Researcher: The target is a four helix bundle protein from Candidatus Levybacteria: MNDKGLIDKPQDIAERVFIFVTRVLKMTTQLPRNSINMVLINQIIRSATSIGANIEEARGAHTKTDFTYGMNLAKKEARETCYWLRLIINTNYQLENRLKNLLQENEEIIKILTTIVKSSKTRIFSS

The starting nanobody, numbered sequentially along its chain, is: QVQLQESGGGLVQAGGSLRLSCAASGNTFGFNTMGWYRQAPGKEREFVAAISRSGSTEYADSVKGRFTISRDNAKNTVYLQMNSLKPEDTAVYYCASGLGKYWGQGTQVTVSS

Co-folded model of the target and the binder:
């Protein structure tokens, strides 16, 4: 990661996830209200909002171990959200171009959470 | 304001099973995760398993494949199904919420050889 400003990084992961989840929720209001989409909307709302909830709980954890478990729960929810988003794209193919940036952000969030979880596990002796 | 009541502990032979229950009462906004920790004699309290409101789970490596956490959101109850129990699983098991912000009083699990 370059700290010279060559890669413009947004705010902390909690704020980045809040913005992402807000975009997901707004997206669901724009889907056609058919039986397939209603199932997918319910699923993605549950999983996406849980990403942020898990991060907020983890940030309040008393130990590094509890923080790591909490962040891994958030990662699992982010992966599940990615699956629902891919299903939405593939069953509403007219929206693919509109949703590809949302899918990319979901994938970036998974990468960030993966790095956080790995970093927490490997810093047993750090100060 | 938050009350956590464990049940289901007891004495069981190695290889056996137990099912712990934890009923939560009181309502605190922001609590998403419920779970279990345990403390064996002379050891620090350790994480066992957690489940989020949406159903995502996390397990300590020592219990993966043997323990299953589940929850019933309508009853505000979390369960721990413990299979293939070993003497090393002997501990007081604590229900917890918010990744250890609130604790129950604990229930003893003793696994005999």
């Amino acid at each position: 990661m370059n700290d010279k400003g060559l890669i413009d990084k947004p705010q902390d992961i909690a704020e980045r996830v809040f913005i992402f989840v807000t975009r997901v929720l707004k997206m669901t209001t724009q889907l056609p209200r058919n039986s397939i989409n209603m199932v997918l909307i319910n699923q993605i709302i549950r999983s996406a909002t849980s990403i942020g909830a898990n991060i907020e709980e983890a940030r309040g954890a008393h130990t590094k171990t509890d923080f790591t478990y909490g962040m891994n729960l958030a990662k699992k929810e982010a992966r599940e959200t990615c699956y629902w988003l891919r299903l939405i794209i593939n069953t509403n193919y007219q929206l693919e171009n509109r949703l590809k940036n949302l899918l990319q952000e979901n994938e970036e969030i998974i990468k960030i959470l993966t790095t956080i979880v790995k970093s927490s596990k490997t810093r047993i002796f750090s100060s | 304001q938050v009350q956590l009541q464990e049940s289901g502990g007891g004495l069981v032979q190695a290889g056996g099973s137990l099912r712990l229950s934890c009923a939560a009462s009181g309502n605190t906004f922001g609590f998403n995760t419920m779970g279990w920790y345990r403390q064996a004699p002379g050891k620090e309290r350790e994480f066992v398993a957690a489940i989020s409101r949406s159903g995502s789970t996390e397990y300590a490596d020592s219990v993966k494949g043997r323990f299953t956490i589940s929850r019933d959101n309508a009853k505000n109850t979390v369960y721990l199904q413990m299979n293939s129990l070993k003497p090393e699983d002997t501990a007081v098991y604590y229900c917890a919420s918010g990744l250890g912000k609130y604790w129950g009083q604990g229930t003893q699990v003793t696994v005999s050889s």

Modeller: All structures and binding effects here come from computation rather than measurement.

Researcher: In the binder's CDR2, Glu58 rests against target Tyr69, Asn72 and Leu73, hydrogen-bonds to Asn72 and forms a salt bridge with Lys76. What does E58D do?

Modeller: Predicted binding is far weaker, and no reliable pose emerges. Aspartate keeps the charge but is probably too short to reach those partners.

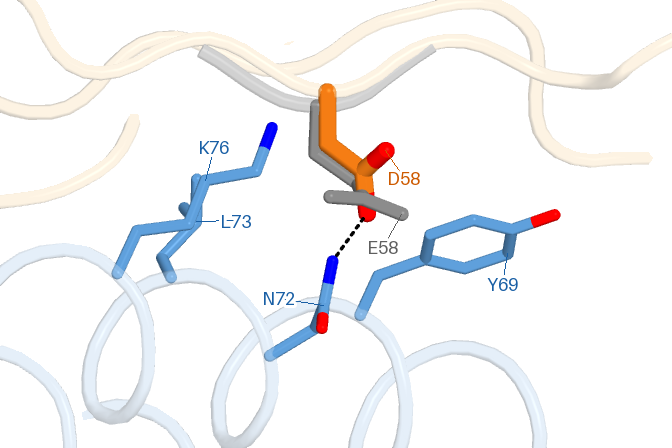
E58D beside target Tyr69, Asn72, Leu73 and Lys76, with the old side chain gray, the new one orange and target residues blue. Only one of the repeated predictions is pictured each time, with dashes for its possible hydrogen bonds; only those that persist from model to model count as bonds in the text.

Researcher: And S54G? This CDR2 serine leans on target Arg46 and hydrogen-bonds to Ser50 and Glu77.

Modeller: The predicted effect is positive, making this the best design so far. Gly54 bonds through its backbone to target Arg46 and Ser50. Binder Gly55 and Ser56 gain backbone bonds to target Glu77, while binder Asn32 loses one to target Glu57. Glycine may let the loop settle closer.

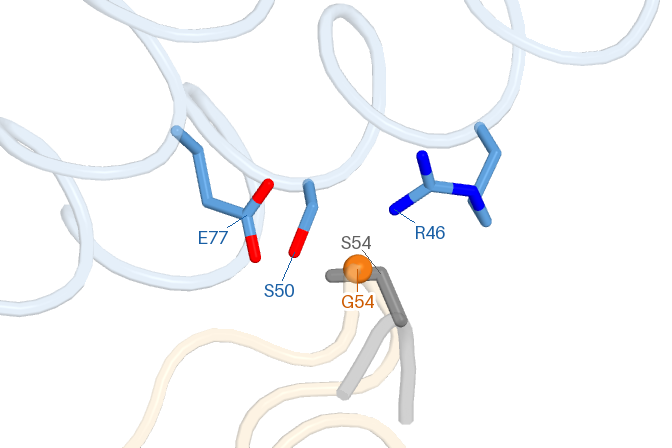
S54G with target Arg46, Ser50 and Glu77.

Researcher: With Gly54 kept, what about R53N? Next door in the loop, Arg53 hydrogen-bonds to target Thr49.

Modeller: It scores about level and is not kept. Asparagine only grazes target Arg46 and Ser50, so the lost bond apparently matters little.

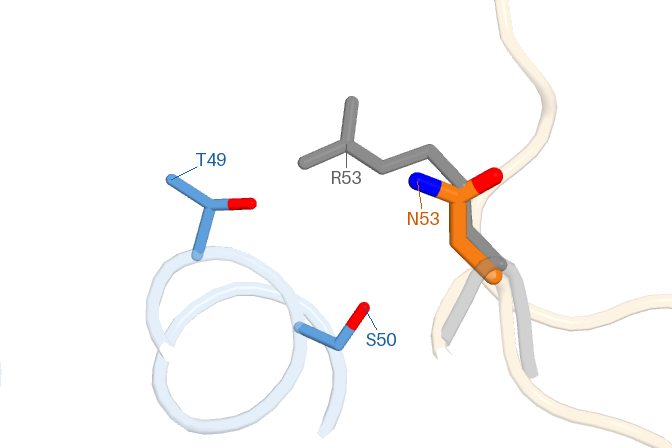
R53N with target Thr49 and Ser50.

Researcher: Ser52, also in CDR2, hydrogen-bonds to target Glu77. How does S52Y fare?

Modeller: It scores far below the best design so far, with no dependable placement. The ring probably cannot fit where the small hydroxyl sits.

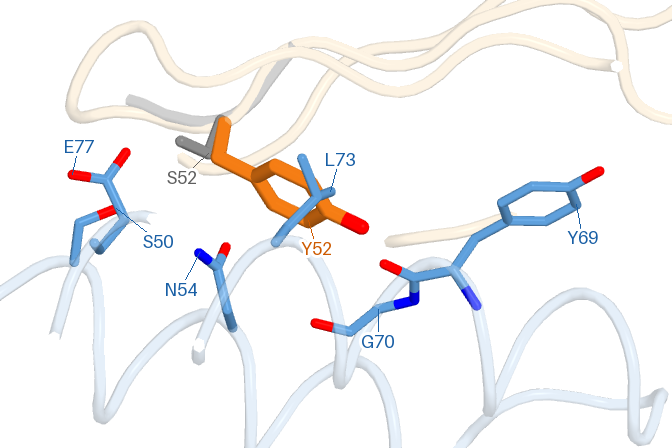
S52Y laid onto the earlier design's pose, near target Ser50, Asn54, Leu73 and Glu77.

Researcher: In CDR3, Leu99 lies against target Glu57 and Ala58. What happens with L99R?

Modeller: The predicted effect is strongly negative, and the pose is uncertain. Despite the acid nearby, this spot seems to prefer compact nonpolar packing to a long, charged side chain.

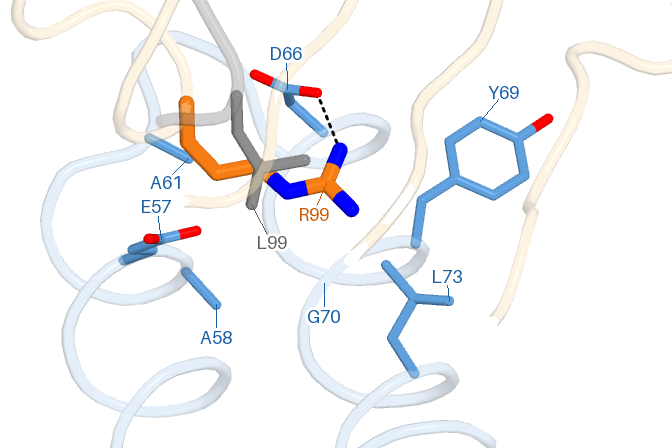
L99R with target Glu57, Ala58, Ala61 and Asp66.

Researcher: Its neighbour Gly98 just brushes target Glu57. What about G98Y?

Modeller: Predicted binding becomes much weaker, without a trustworthy pose. So light a contact does not explain that; tyrosine may crowd or reshape the short loop.

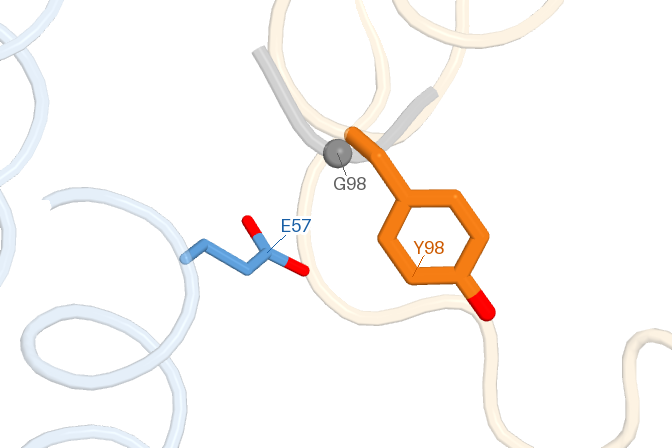
G98Y with target Glu57.

Researcher: What does L99N do to the leucine's contact with target Glu57 and Ala58?

Modeller: This mutant scores far below the best design so far and cannot be placed reliably. Asparagine is near leucine in size, so together with arginine it suggests a need for hydrophobic character.

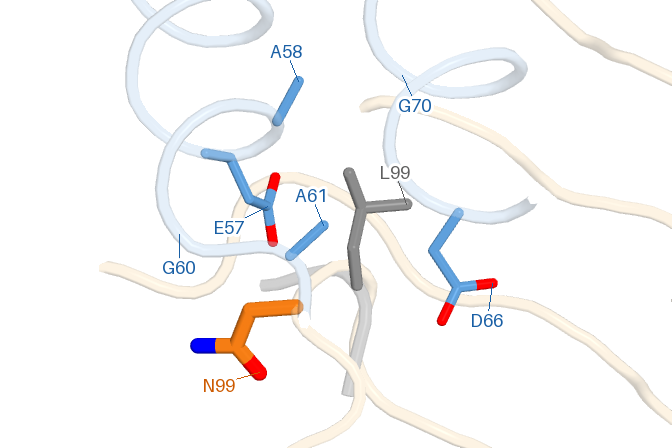
L99N with target Glu57, Ala58, Ala61 and Asp66.

Researcher: And S52M, replacing the serine bonded to target Glu77?

Modeller: The predicted effect is again heavily negative, with no clear binding arrangement. Methionine is flexible, but like tyrosine it adds bulk and probably forfeits serine's short hydrogen bond.

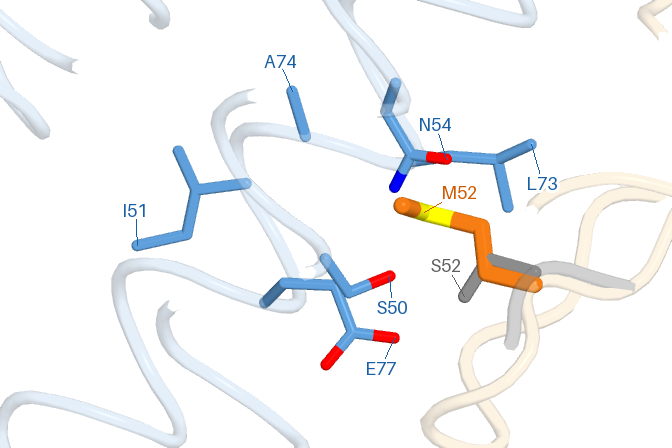
S52M laid onto the earlier design's pose, near target Ser50, Asn54, Leu73 and Glu77.

Researcher: Binder Gly54 bonds through its backbone to target Arg46 and Ser50. How does G54P compare?

Modeller: Predicted binding is far weaker, and the docking is doubtful. Proline lacks a backbone NH and restricts the chain, which likely spoils this turn.

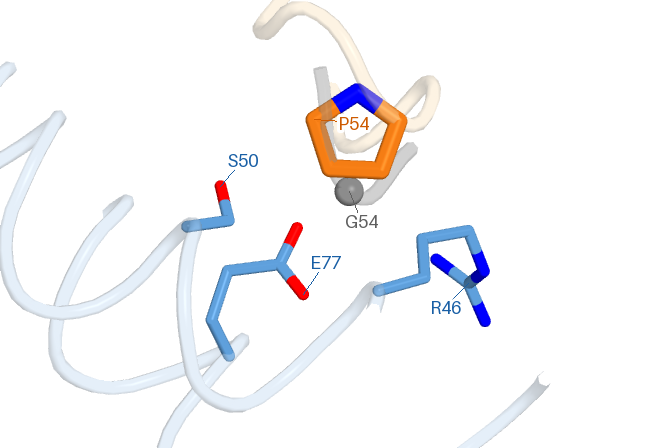
G54P with target Arg46, Ser50 and Glu77.

Researcher: E58N changes the binder glutamate that meets target Tyr69, Asn72, Leu73 and Lys76. What follows?

Modeller: It scores far lower, with no convincing pose. Both shorter replacements fare badly, charged or neutral, which points to glutamate's reach.

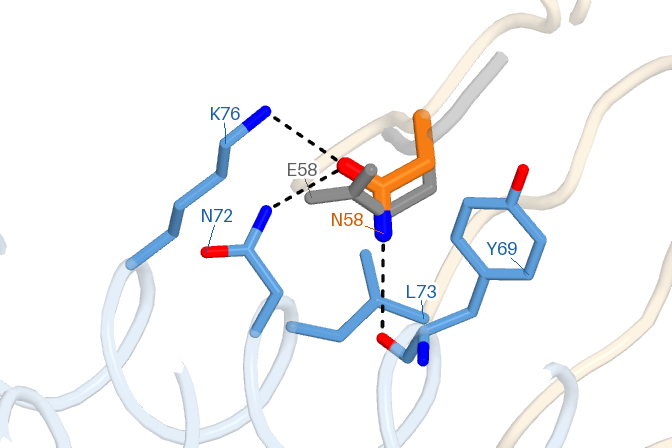
E58N with target Tyr69, Asn72, Leu73 and Lys76.

Researcher: Gly100 in CDR3 makes only glancing contact with target His62. What about G100M?

Modeller: The predicted effect is sharply negative, leaving the pose unresolved. The contacts offer little explanation, though the loop may need glycine's flexibility.

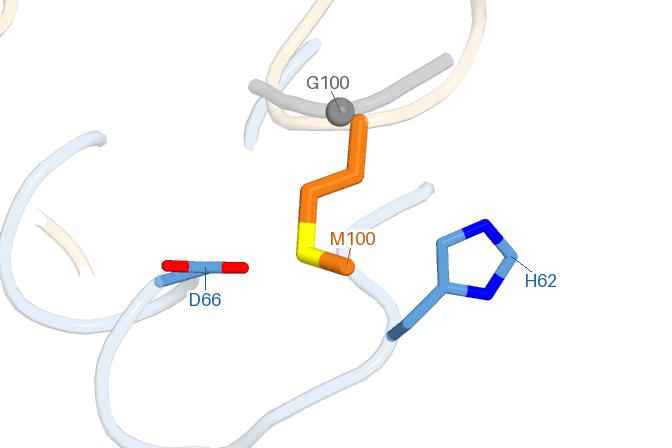
G100M with target His62 and Asp66.

Researcher: What about G54D, where the binder's backbone bonds to target Arg46 and Ser50?

Modeller: Much weaker binding is predicted, with no credible pose. Aspartate could in principle pair with Arg46, but it probably crowds the turn and brings negative charge near target Glu77.

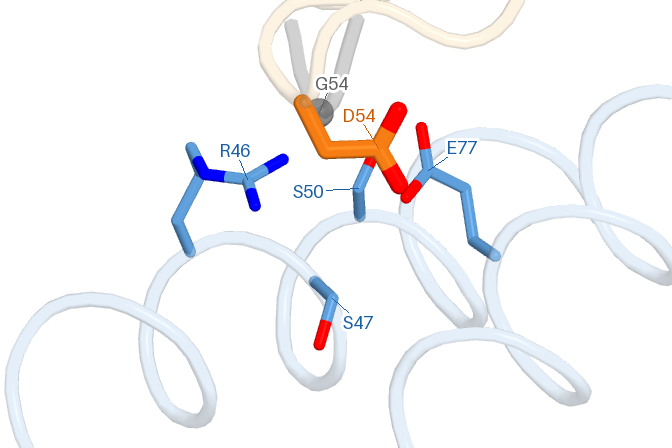
G54D laid onto the earlier design's pose, near target Arg46, Ser47, Ser50 and Glu77.

Researcher: At the end of CDR2, Tyr59 only skims target Tyr69. How does Y59P do?

Modeller: It scores far below the best design so far. Proline makes no lasting target contact. Binder Asn32 loses its contact with target Ala53 and its bond to Asn54, and binder Tyr37 stops packing against target Asp66. A distorted strand may be shifting the wider interface.

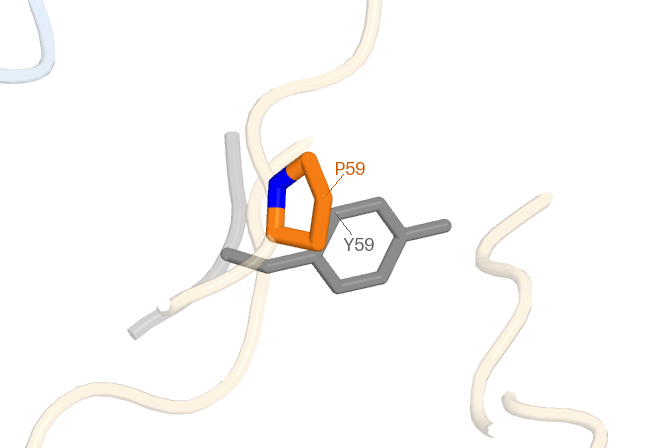
Y59P, with no target residue close enough to draw.

Researcher: Binder Thr57 in CDR2 makes a backbone hydrogen bond to target Lys76. And T57E?

Modeller: Predicted binding is essentially unchanged, so threonine stays. The bond persists, presumably because it does not involve the side chain.

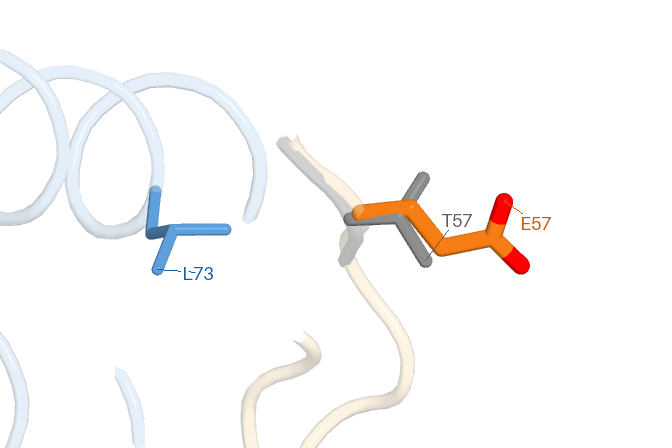
T57E with target Leu73.

Researcher: Ser56 in CDR2 sits against target Lys76 and Glu77, bonding to Glu77 through both side chain and backbone. What does S56D do?

Modeller: The predicted effect is strongly negative, and no pose is well supported. Target Glu77 and Glu80 likely repel the added carboxylate.

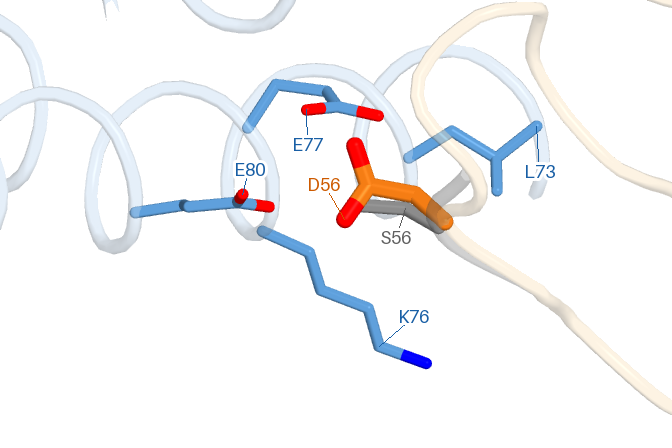
S56D laid onto the earlier design's pose, near target Leu73, Lys76, Glu77 and Glu80.

Researcher: And S56N, at that same contact with target Lys76 and Glu77?

Modeller: Predicted binding is stronger, and this becomes the best design so far. Asn56 keeps the packing and hydrogen-bonds to both Glu77 and Glu80, although the backbone bonds from binder positions 55 and 56 to Glu77 drop out. Asparagine resembles aspartate in shape, but its neutral amide can donate hydrogen bonds to acids, which likely explains the contrast.

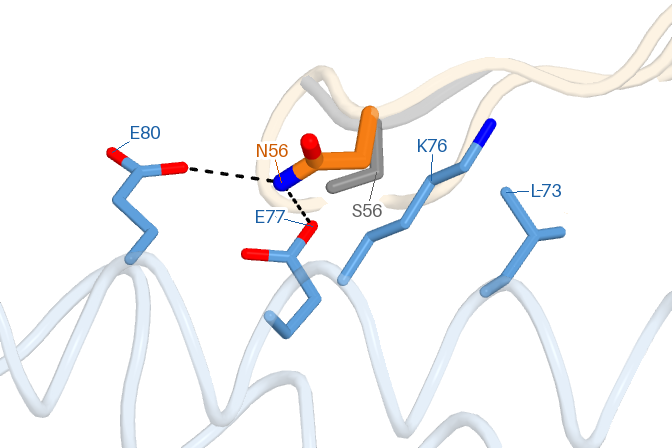
S56N with target Leu73, Lys76, Glu77 and Glu80.

Researcher: With Asn56 kept, binder Gly54 has a backbone bond to target Ser50. What does G54S do here?

Modeller: The mutant scores below the best design so far. Serine touches target Arg46 and bonds to Glu77, but the Ser50 bond disappears. Every alternative tried here trails glycine, suggesting that the turn fits best without a side chain.

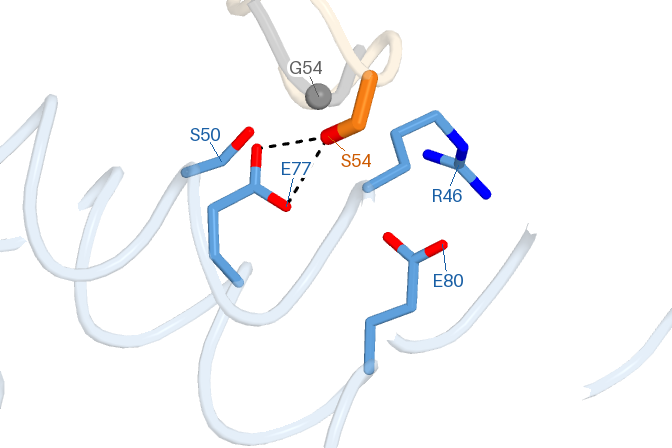
G54S with target Arg46, Ser50, Glu77 and Glu80.

Researcher: In CDR1, Thr33 hydrogen-bonds to target Asn54 and Glu57, and its backbone also bonds to Glu57. What about T33I?

Modeller: Predicted binding is far stronger, giving a new best design so far. Ile33 keeps the backbone bond and trades the others for packing against target Asn54 and Leu73. Backbone bonds return from binder Asn32 to target Glu57 and from binder Gly55 to target Glu77, while binder Leu99 loses contact with Glu57. Isoleucine is branched like threonine but larger and nonpolar, so it probably fills the space beside Leu73 better.

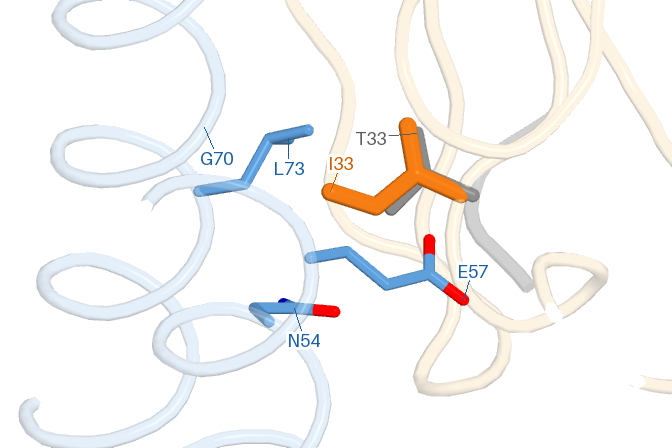
T33I with target Asn54, Glu57, Gly70 and Leu73.

Researcher: With Ile33 kept, what about G55E? This CDR2 glycine bonds through its backbone to target Glu77.

Modeller: The predicted effect is neutral, and glycine stays. The backbone bond survives, and the new side chain may simply point clear of the target's acids.

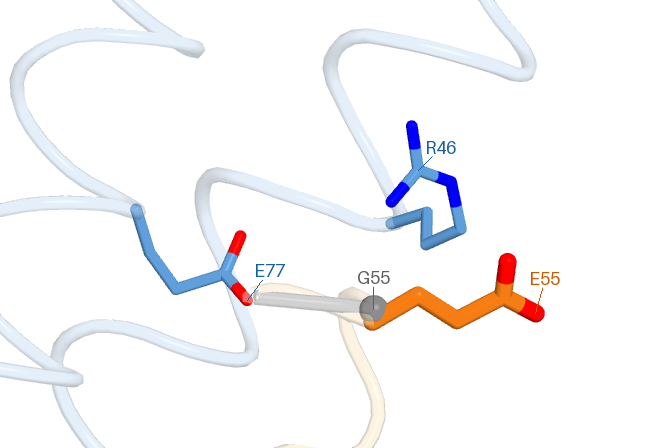
G55E with target Arg46 and Glu77.

Researcher: Which design comes out best overall?

Modeller: T33I+S54G+S56N scores far above the start and has a confidently predicted interface. Its sequence is: QVQLQESGGGLVQAGGSLRLSCAASGNTFGFNIMGWYRQAPGKEREFVAAISRGGNTEYADSVKGRFTISRDNAKNTVYLQMNSLKPEDTAVYYCASGLGKYWGQGTQVTVSS

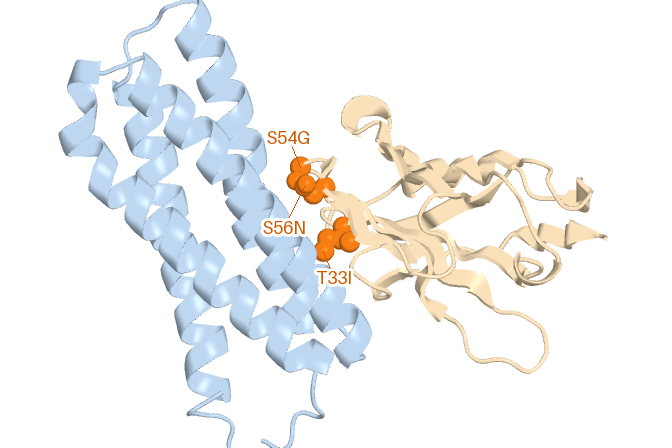
The whole final complex, with the target pale blue, the binder pale orange and the side chains that differ from the start as orange spheres.

Researcher: What does this target want from a binder?

Modeller: The predictions favor a close-fitting CDR2: a small hydroxyl at 52 for target Glu77, glycine at 54 beside target Arg46 and Ser50, and a neutral hydrogen-bond donor, asparagine, at 56 for target Glu77 and Glu80. Position 58 needs glutamate's length to reach target Asn72 and Lys76.

They also favor nonpolar packing, with isoleucine at 33 against target Leu73 and leucine at 99, which ends up against target Ala58, Ala61 and Asp66. The backbone of binder residues 31 to 33 holds target Glu57. Framework Tyr37 and Phe47 meet target Asp66 and Tyr69, respectively, though neither was varied.

Binder positions 53, 55 and 57 each tolerate the substitution tried. The predictions argue against bulk at 52, 98 or 100, aspartate at 54 or 56, proline at 54 or 59, a shorter side chain at 58, and polar or charged replacements at 99.